Side-chain changes in a minibinder modelled against calmodulin

The target was calmodulin from Hexamita inflata, possibly a single domain of it: MSYSKILFEKYDTNKDLKLQIDEVEKSLIDLGKSYTKQEIAILIKAFDENDNGALEFEEFDQLCYAVEQIGSMQLEEVLFYRADKDRNGTIDQDEYLDLMIKMKLQYSKEQLLKFAKGICGDDVEIEPQQFKTIVRTIKSATK

The starting binder had 73 residues: SLREIIENSSDEELIELLKYFDEDDYKEYAEFLKSLKDEKLKYRYGRVIMKGLEKGIVPEKYAYFVLKQLLVN

Predicted starting complex, target first:
């Protein structure tokens, strides 16, 4: 039994087969990762494939794997790992927009695309530091 | 004026000038960026800030403050 499965069963206390924000937080603490509630909410949105506001086991397993692969606690690095589906070290336009739409921000798809082009150029191939800048700038503008 | 210096500098010259920017200079840069109607010029001057950040010249908080002008119309 994988450690993510053990954590999922431990913290799915109402046995509805999904973890809510507080349960995900506790699970990540057991993995040695301390994120703020705001950061946990962002991670849930990024990994919540069916958009139900909670993480089912497959989604939670992917989050645990991503968090362990990164080794650091920086939210932006975990999100980059989630978005970079082919592991080529950059995020293309489709990967970027797919992730950013999941965040349910107040910005349109067109605004988000124009912003990325202003940071990385017209051929959207987003490098890790550029992506960190994108995420942190949006956080500062949104509150 | 700082606006005239920005407009008459190459990208490389402007990146070097960023080493001397204080907070008020970054605020003026942000207002300059906000005032531009040509999106390609906005992108150009936004990338100058991004390159300055990548080189360790521009402090992160000022980069984010300036670059958020690319999110608003």
């Amino acid at each position: 039994m994988s450690y993510s499965k053990i954590l999922f069963e431990k913290y799915d206390t109402n046995k509805d087969l999904k973890l809510q924000i507080d349960e995900v937080e506790k699970s990540l603490i057991d993995l040695g990762k301390s994120y703020t509630k705001q950061e946990i909410a962002i991670l849930i949105k990024a990994f919540d494939e069916n958009d139900n506001g909670a993480l089912e086991f497959e989604e939670f397993d992917q989050l645990c794997y991503a968090v362990e692969q990164i080794g650091s606690m920086q939210l932006e690095e975990v999100l980059f790992y989630r978005a970079d589906k082919d592991r080529n070290g950059t995020i293309d336009q489709d990967e970027y927009l797919d992730l950013m739409i999941k965040m349910k921000l107040q910005y349109s798809k067109e605004q988000l695309l124009k912003f990325a082009k202003g940071i990385c150029g017209d051929d959207v191939e987003i490098e890790p530091q550029q992506f960190k800048t994108i995420v942190r700038t949006i956080k500062s503008a949104t509150k | 004026s700082l606006r005239e210096i920005i407009e008459n500098s190459s990208d490389e010259e402007l990146i070097e000038l960023l080493k001397y920017f204080d907070e008020d200079d970054y605020k003026e840069y942000a207002e300059f960026l906000k005032s531009l109607k040509d999106e390609k010029l906005k992108y150009r001057y936004g990338r100058v800030i991004m390159k300055g950040l990548e080189k360790g010249i521009v402090p992160e908080k000022y980069a984010y403050f300036v670059l958020k002008q690319l999110l608003v119309n």

The site was a mostly helical target surface, with hydrophobic Tyr107, Phe115, Ile119 and Ile138 alongside polar Lys114, Thr133 and Arg136. The binder faced it with its fourth helix (including positions 39, 43, 50 and 54) and its fifth (including 60, 64, 68, 70 and 71). All structures and outcomes were computed, and none was confirmed by experiment. Each candidate was made from, and compared with, the best binder so far, called the parent.

The first candidate changed leucine 33 to isoleucine, methionine 50 to glutamine, tyrosine 64 to isoleucine and leucine 67 to phenylalanine, and it ranked higher. Where Leu67 had only grazed the target, the larger Phe67 lay against target Ile119, Thr133 and Thr137. Gln50 kept contact with target Ile119 and Gln130 and added a hydrogen bond to Thr133. Ile64 stayed on target Arg136 but traded Thr133 for Thr137, while position 33 remained outside the interface. Fuller packing and the new bond may both have helped, though neither was isolated. This became the parent.

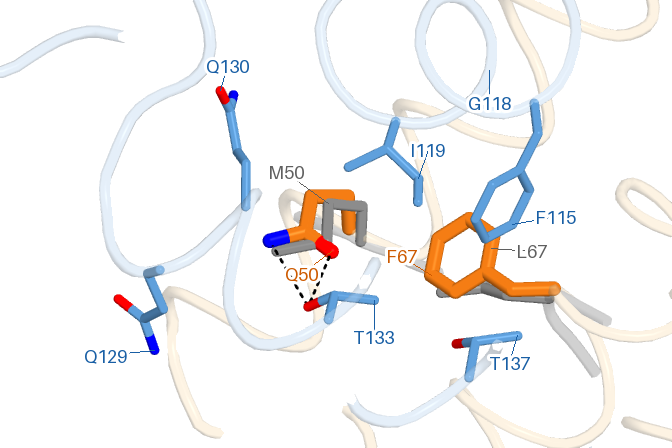
Methionine 50 to glutamine and leucine 67 to phenylalanine, with old side chains gray, new ones orange, and target residues including Ile119, Thr133 and Thr137 blue. Each close-up shows one of several predicted models, with close polar atoms joined by dashes; the text counts only contacts that most of the models share.

Changing glutamate 54 to glutamine, isoleucine 64 to phenylalanine, phenylalanine 67 to methionine and leucine 70 to tyrosine ranked far lower. No reliable complex was predicted, so the cause could not be traced, although both residues that had covered target Thr137 from positions 64 and 67 were replaced.

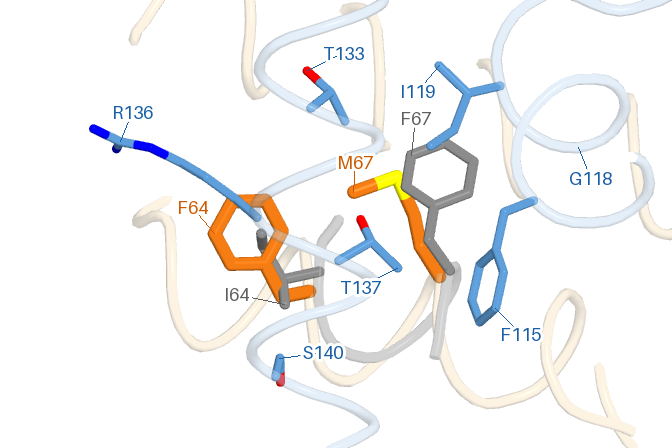
Phenylalanine 67 to methionine and isoleucine 64 to phenylalanine near target Ile119, Arg136 and Thr137.

The next candidate combined glutamate 39 to arginine, tyrosine 43 to methionine, glutamine 50 to asparagine and glutamate 60 to isoleucine. It was strongly disfavored by the calculation, and its placement was uncertain. Losing the salt bridge from Glu60 to target Arg136 may have contributed, as may a positive charge at position 39, which had touched target Lys114.

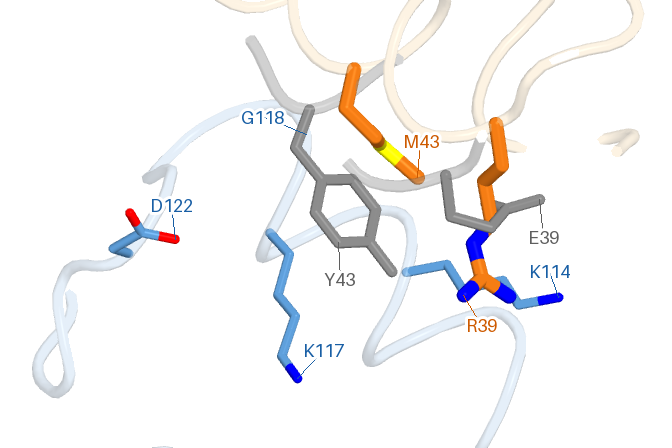
Tyrosine 43 to methionine and glutamate 39 to arginine near target Lys114 and Lys117.

With lysine 40 to alanine, isoleucine 64 to glutamine, phenylalanine 67 to tyrosine and lysine 68 to histidine, predicted binding was greatly reduced. Ala40 lost the salt bridge to target Asp122. His68 kept a hydrogen bond to target Ser140 but no longer covered Thr137 or Ala141. Gln64 left target Arg136 and bonded to Thr137 and Ser140, and Tyr67 kept the phenylalanine's partners. The new hydrogen bonds apparently did not make up for what was lost.

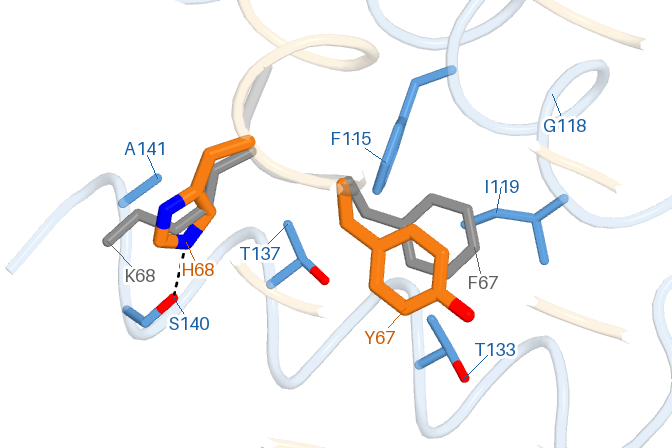
Phenylalanine 67 to tyrosine and lysine 68 to histidine near target Ile119, Thr137 and Ser140.

Glutamate 54 to aspartate, made alone, ranked lower. Glu54 had rested on target Gln129, despite the like charge of nearby Glu127. The shorter aspartate scarcely reached Gln129, suggesting that length mattered here.

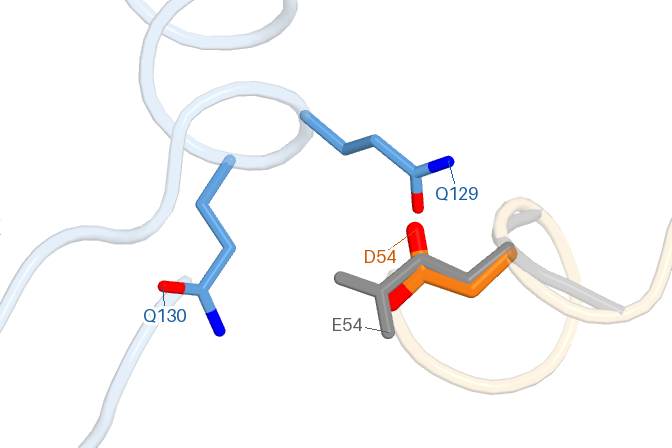
Glutamate 54 to aspartate beside target Gln129 and Gln130.

Changing glutamate 60 to arginine gave lower predicted affinity. The salt bridge to target Arg136 was replaced by a positive charge close to both Arg136 and Lys132. Repulsion probably outweighed the arginine's new hydrogen bond to target Thr133.

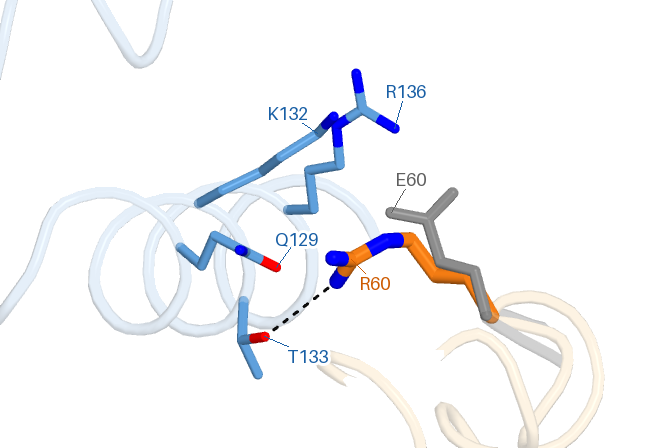
Glutamate 60 to arginine beside target Lys132, Thr133 and Arg136.

A candidate with glutamine 50 to methionine, glutamate 54 to histidine, isoleucine 64 to glutamate and leucine 71 to tyrosine was predicted to bind far worse. Leu71 had sat among target Tyr107, Phe115 and Ile138, where a bulky ring with a hydroxyl might fit poorly. Without a dependable model of the complex, however, no single change could be blamed.

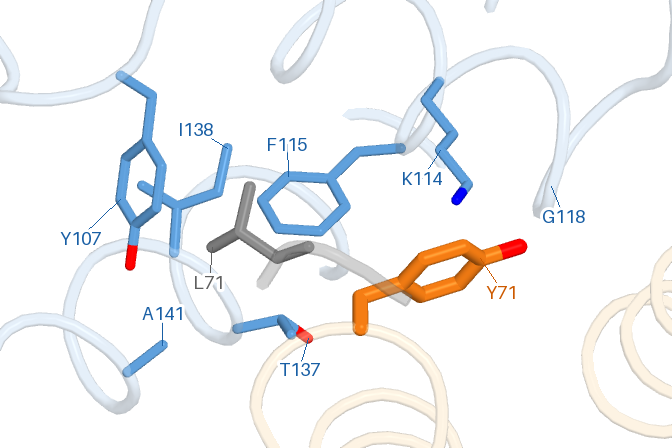
Leucine 71 to tyrosine near target Tyr107, Phe115 and Ile138.

Glutamate 39 to serine, lysine 40 to arginine, leucine 53 to phenylalanine and isoleucine 64 to valine together ranked far lower. These changes shortened the side chains touching target Lys114 and Thr137 and enlarged one at the margin of Thr133. The binder could not be placed with confidence, leaving the result unexplained.

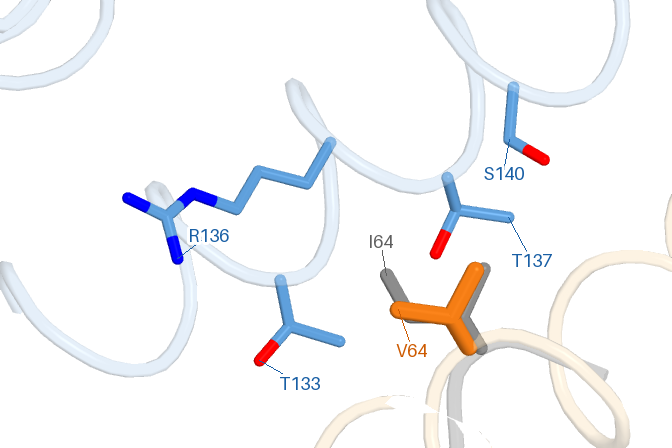
Isoleucine 64 to valine, laid onto the parent's pose, near target Arg136 and Thr137.

The single change of leucine 71 to methionine greatly reduced predicted binding. Methionine still met target Tyr107, Phe115 and Ile138, and only binder Lys68 lost its hold on Thr137. The contacts did not explain so large a drop; the branched leucine may simply have suited this hydrophobic patch better than a flexible chain.

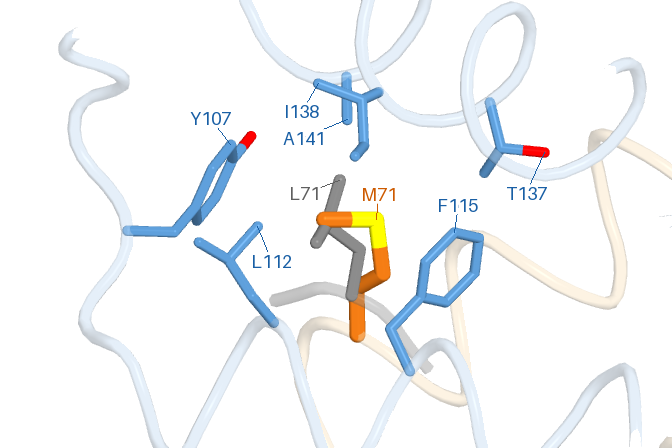
Leucine 71 to methionine among target Tyr107, Phe115 and Ile138.

The calculation strongly disfavored glutamate 39 to leucine, lysine 68 to alanine, leucine 71 to phenylalanine and valine 72 to isoleucine in combination. No trustworthy arrangement emerged. Alanine would lack the lysine's reach toward target Ser140 and Ala141, and position 71 had already proved sensitive, but these effects were not separated.

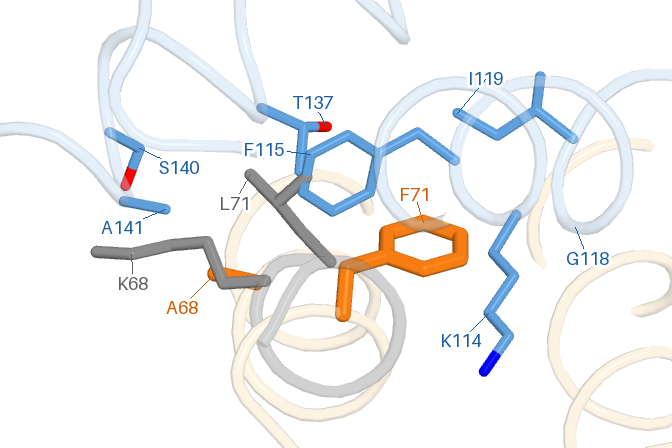
Leucine 71 to phenylalanine and lysine 68 to alanine near target Phe115, Ser140 and Ala141.

When valine 72 was changed to asparagine, predicted binding improved. Val72, at the end of the fifth helix, had only brushed target Tyr107 and Gln111. The asparagine formed a hydrogen bond to Tyr107, which probably accounted for the gain. This candidate became the parent.

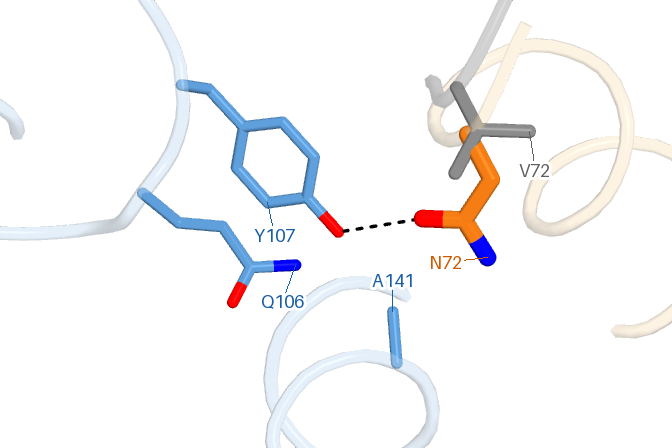
Valine 72 to asparagine beside target Gln106 and Tyr107.

Leucine 71 to asparagine ranked far lower. The complex was no longer reliably modelled. Although similar in size to leucine, asparagine is polar and was presumably a poor partner for target Phe115 and Ile138.

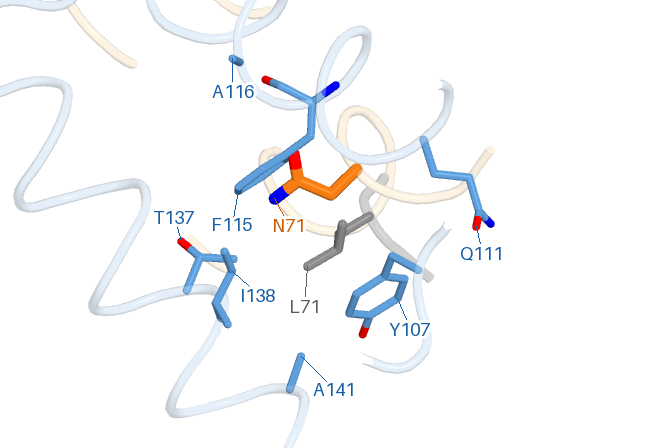
Leucine 71 to asparagine, laid onto the parent's pose, near target Tyr107, Phe115 and Ile138.

Predicted affinity was much lower with glutamate 16 to lysine, glycine 46 to alanine, glutamine 50 to phenylalanine and phenylalanine 67 to leucine. Phe50 kept the glutamine's neighbours but could not hydrogen-bond to target Thr133, and Leu67 again made only glancing contact. Positions 16 and 46 had no stable contact afterward. Binder Arg47 shifted its backbone partner from target Gly118 to Lys117, and Lys40 lost its salt bridge.

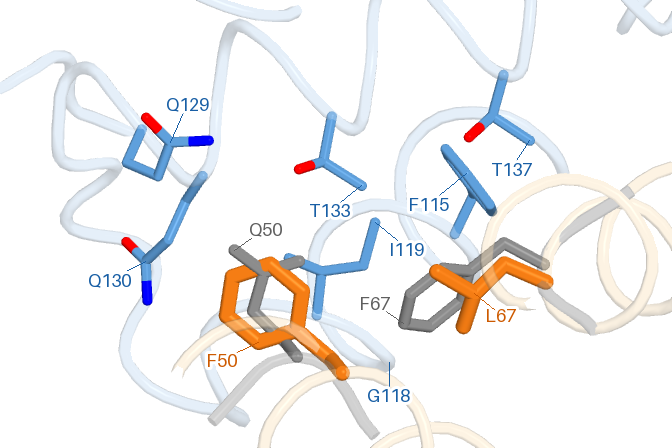
Glutamine 50 to phenylalanine and phenylalanine 67 to leucine near target Ile119, Gln130 and Thr133.

A candidate carrying tyrosine 43 to phenylalanine, isoleucine 64 to threonine, lysine 68 to alanine and leucine 71 to asparagine was predicted to bind far worse. Its position on the target was unresolved. Asn71 had caused a large drop by itself, so little could be learned about the other changes.

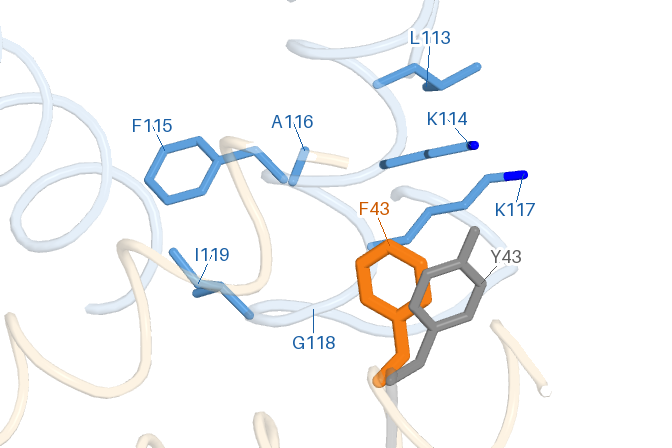
Tyrosine 43 to phenylalanine, laid onto the parent's pose, near target Lys114, Lys117 and Gly118.

Leucine 41 to lysine, lysine 42 to leucine, valine 66 to isoleucine and lysine 68 to leucine were together favored by the calculation. Leu42 made a new contact with target Lys114, whose long aliphatic stem can accept a nonpolar neighbour. Leu68 gave up the hydrogen bond to target Ser140 but covered Thr137, Ser140 and Ala141. Positions 41 and 66 stayed clear of the target. Elsewhere, binder Leu70 settled on target Phe115 and Asn73 bonded to Lys114, while Lys40 lost its salt bridge. Added nonpolar packing was a plausible cause of the gain, and this became the parent.

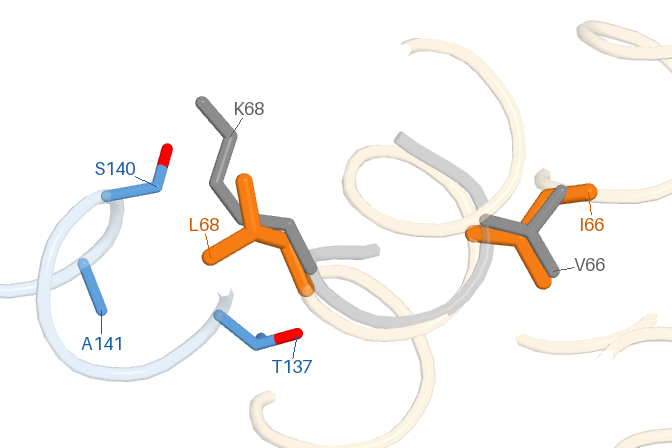
Lysine 68 to leucine and valine 66 to isoleucine, with target Thr137, Ser140 and Ala141.

Tyrosine 43 to aspartate reduced predicted binding. The ring had lain against target Lys114 and Lys117. Aspartate kept only Lys117 and came near the like-charged Asp122, and binder Leu42 also lost Lys114. This spot seemed to favor a broad surface over a short acid, despite the lysines.

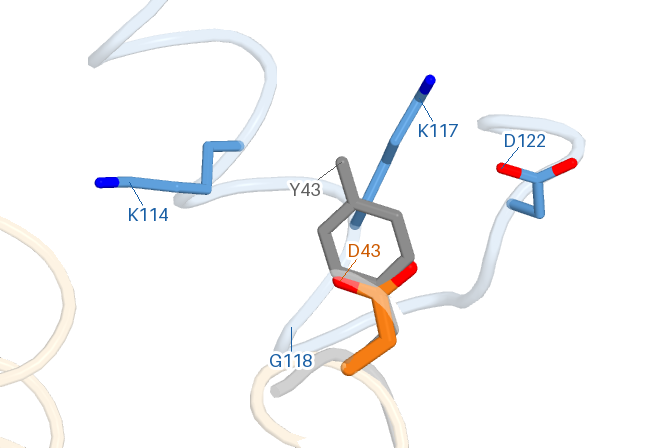
Tyrosine 43 to aspartate near target Lys114, Lys117 and Asp122.

Combining lysine 37 to aspartate, glutamine 50 to phenylalanine, glycine 52 to glutamine and phenylalanine 67 to leucine ranked far lower. Positions 37 and 52 were away from the interface. Once more the hydrogen bond to target Thr133 disappeared and Leu67 made weak contact, while binder Leu42 and Arg47 also lost packing. The recurrence implicated the changes at 50 and 67 without distinguishing them.

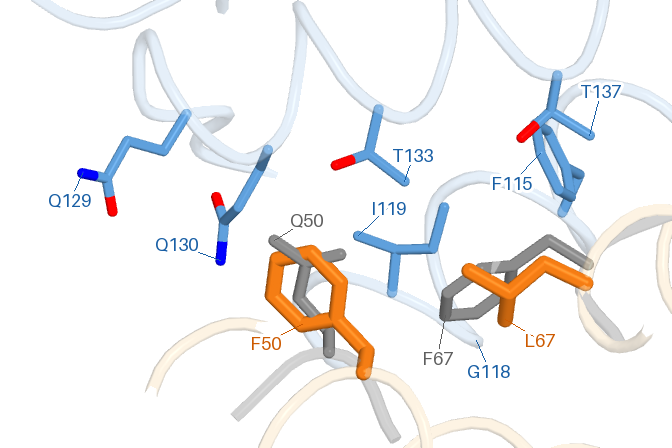
Glutamine 50 to phenylalanine and phenylalanine 67 to leucine near target Ile119, Thr133 and Thr137.

Leucine 70 to methionine left predicted binding essentially unchanged. Methionine kept target Gly118 but lost Phe115, and binder Asn73 lost its bond to Lys114. New contacts from binder Gln50 to the target Gln129 backbone and from Leu53 to Thr133 may have compensated. The parent was retained.

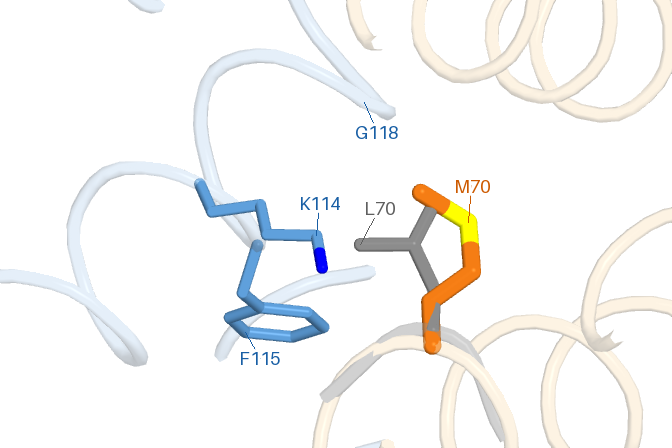
Leucine 70 to methionine near target Lys114, Phe115 and Gly118.

The best design ranked far higher than the start and had a confidently predicted interface. It carried the new residues Ile33, Lys41, Leu42, Gln50, Ile64, Ile66, Phe67, Leu68 and Asn72: SLREIIENSSDEELIELLKYFDEDDYKEYAEFIKSLKDEKKLYRYGRVIQKGLEKGIVPEKYAIFIFLQLLNN

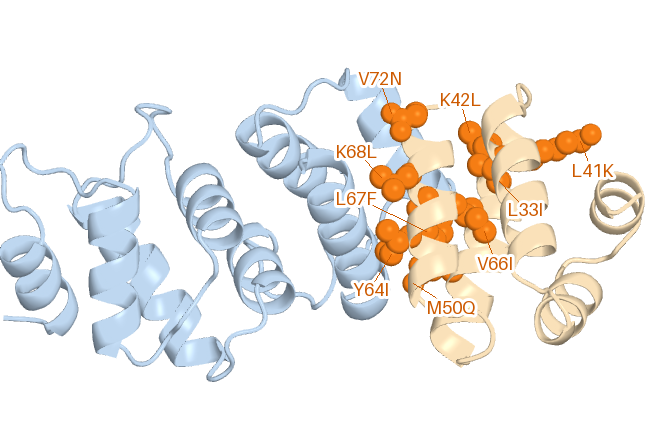
The whole final complex, with the target pale blue, the binder pale orange and side chains that differ from the start as orange spheres.

Overall, the predictions favored a nonpolar face on the binder's fifth helix, bordered by matched polar groups. Single changes supported leucine at 71 against target Tyr107 and Phe115, asparagine at 72 bonding to Tyr107, glutamate at 60 opposite Arg136, glutamate at 54 reaching Gln129, and tyrosine at 43 over Lys114 and Lys117. Grouped changes suggested, less firmly, phenylalanine at 67 on target Ile119, glutamine at 50 bonding to Thr133, and branched nonpolar residues at 42, 64 and 68. Position 70 tolerated leucine or methionine. The predictions argued against replacing Leu71, even with methionine, and against a positive charge at 60, aspartate at 43 or 54, and Phe50 paired with Leu67.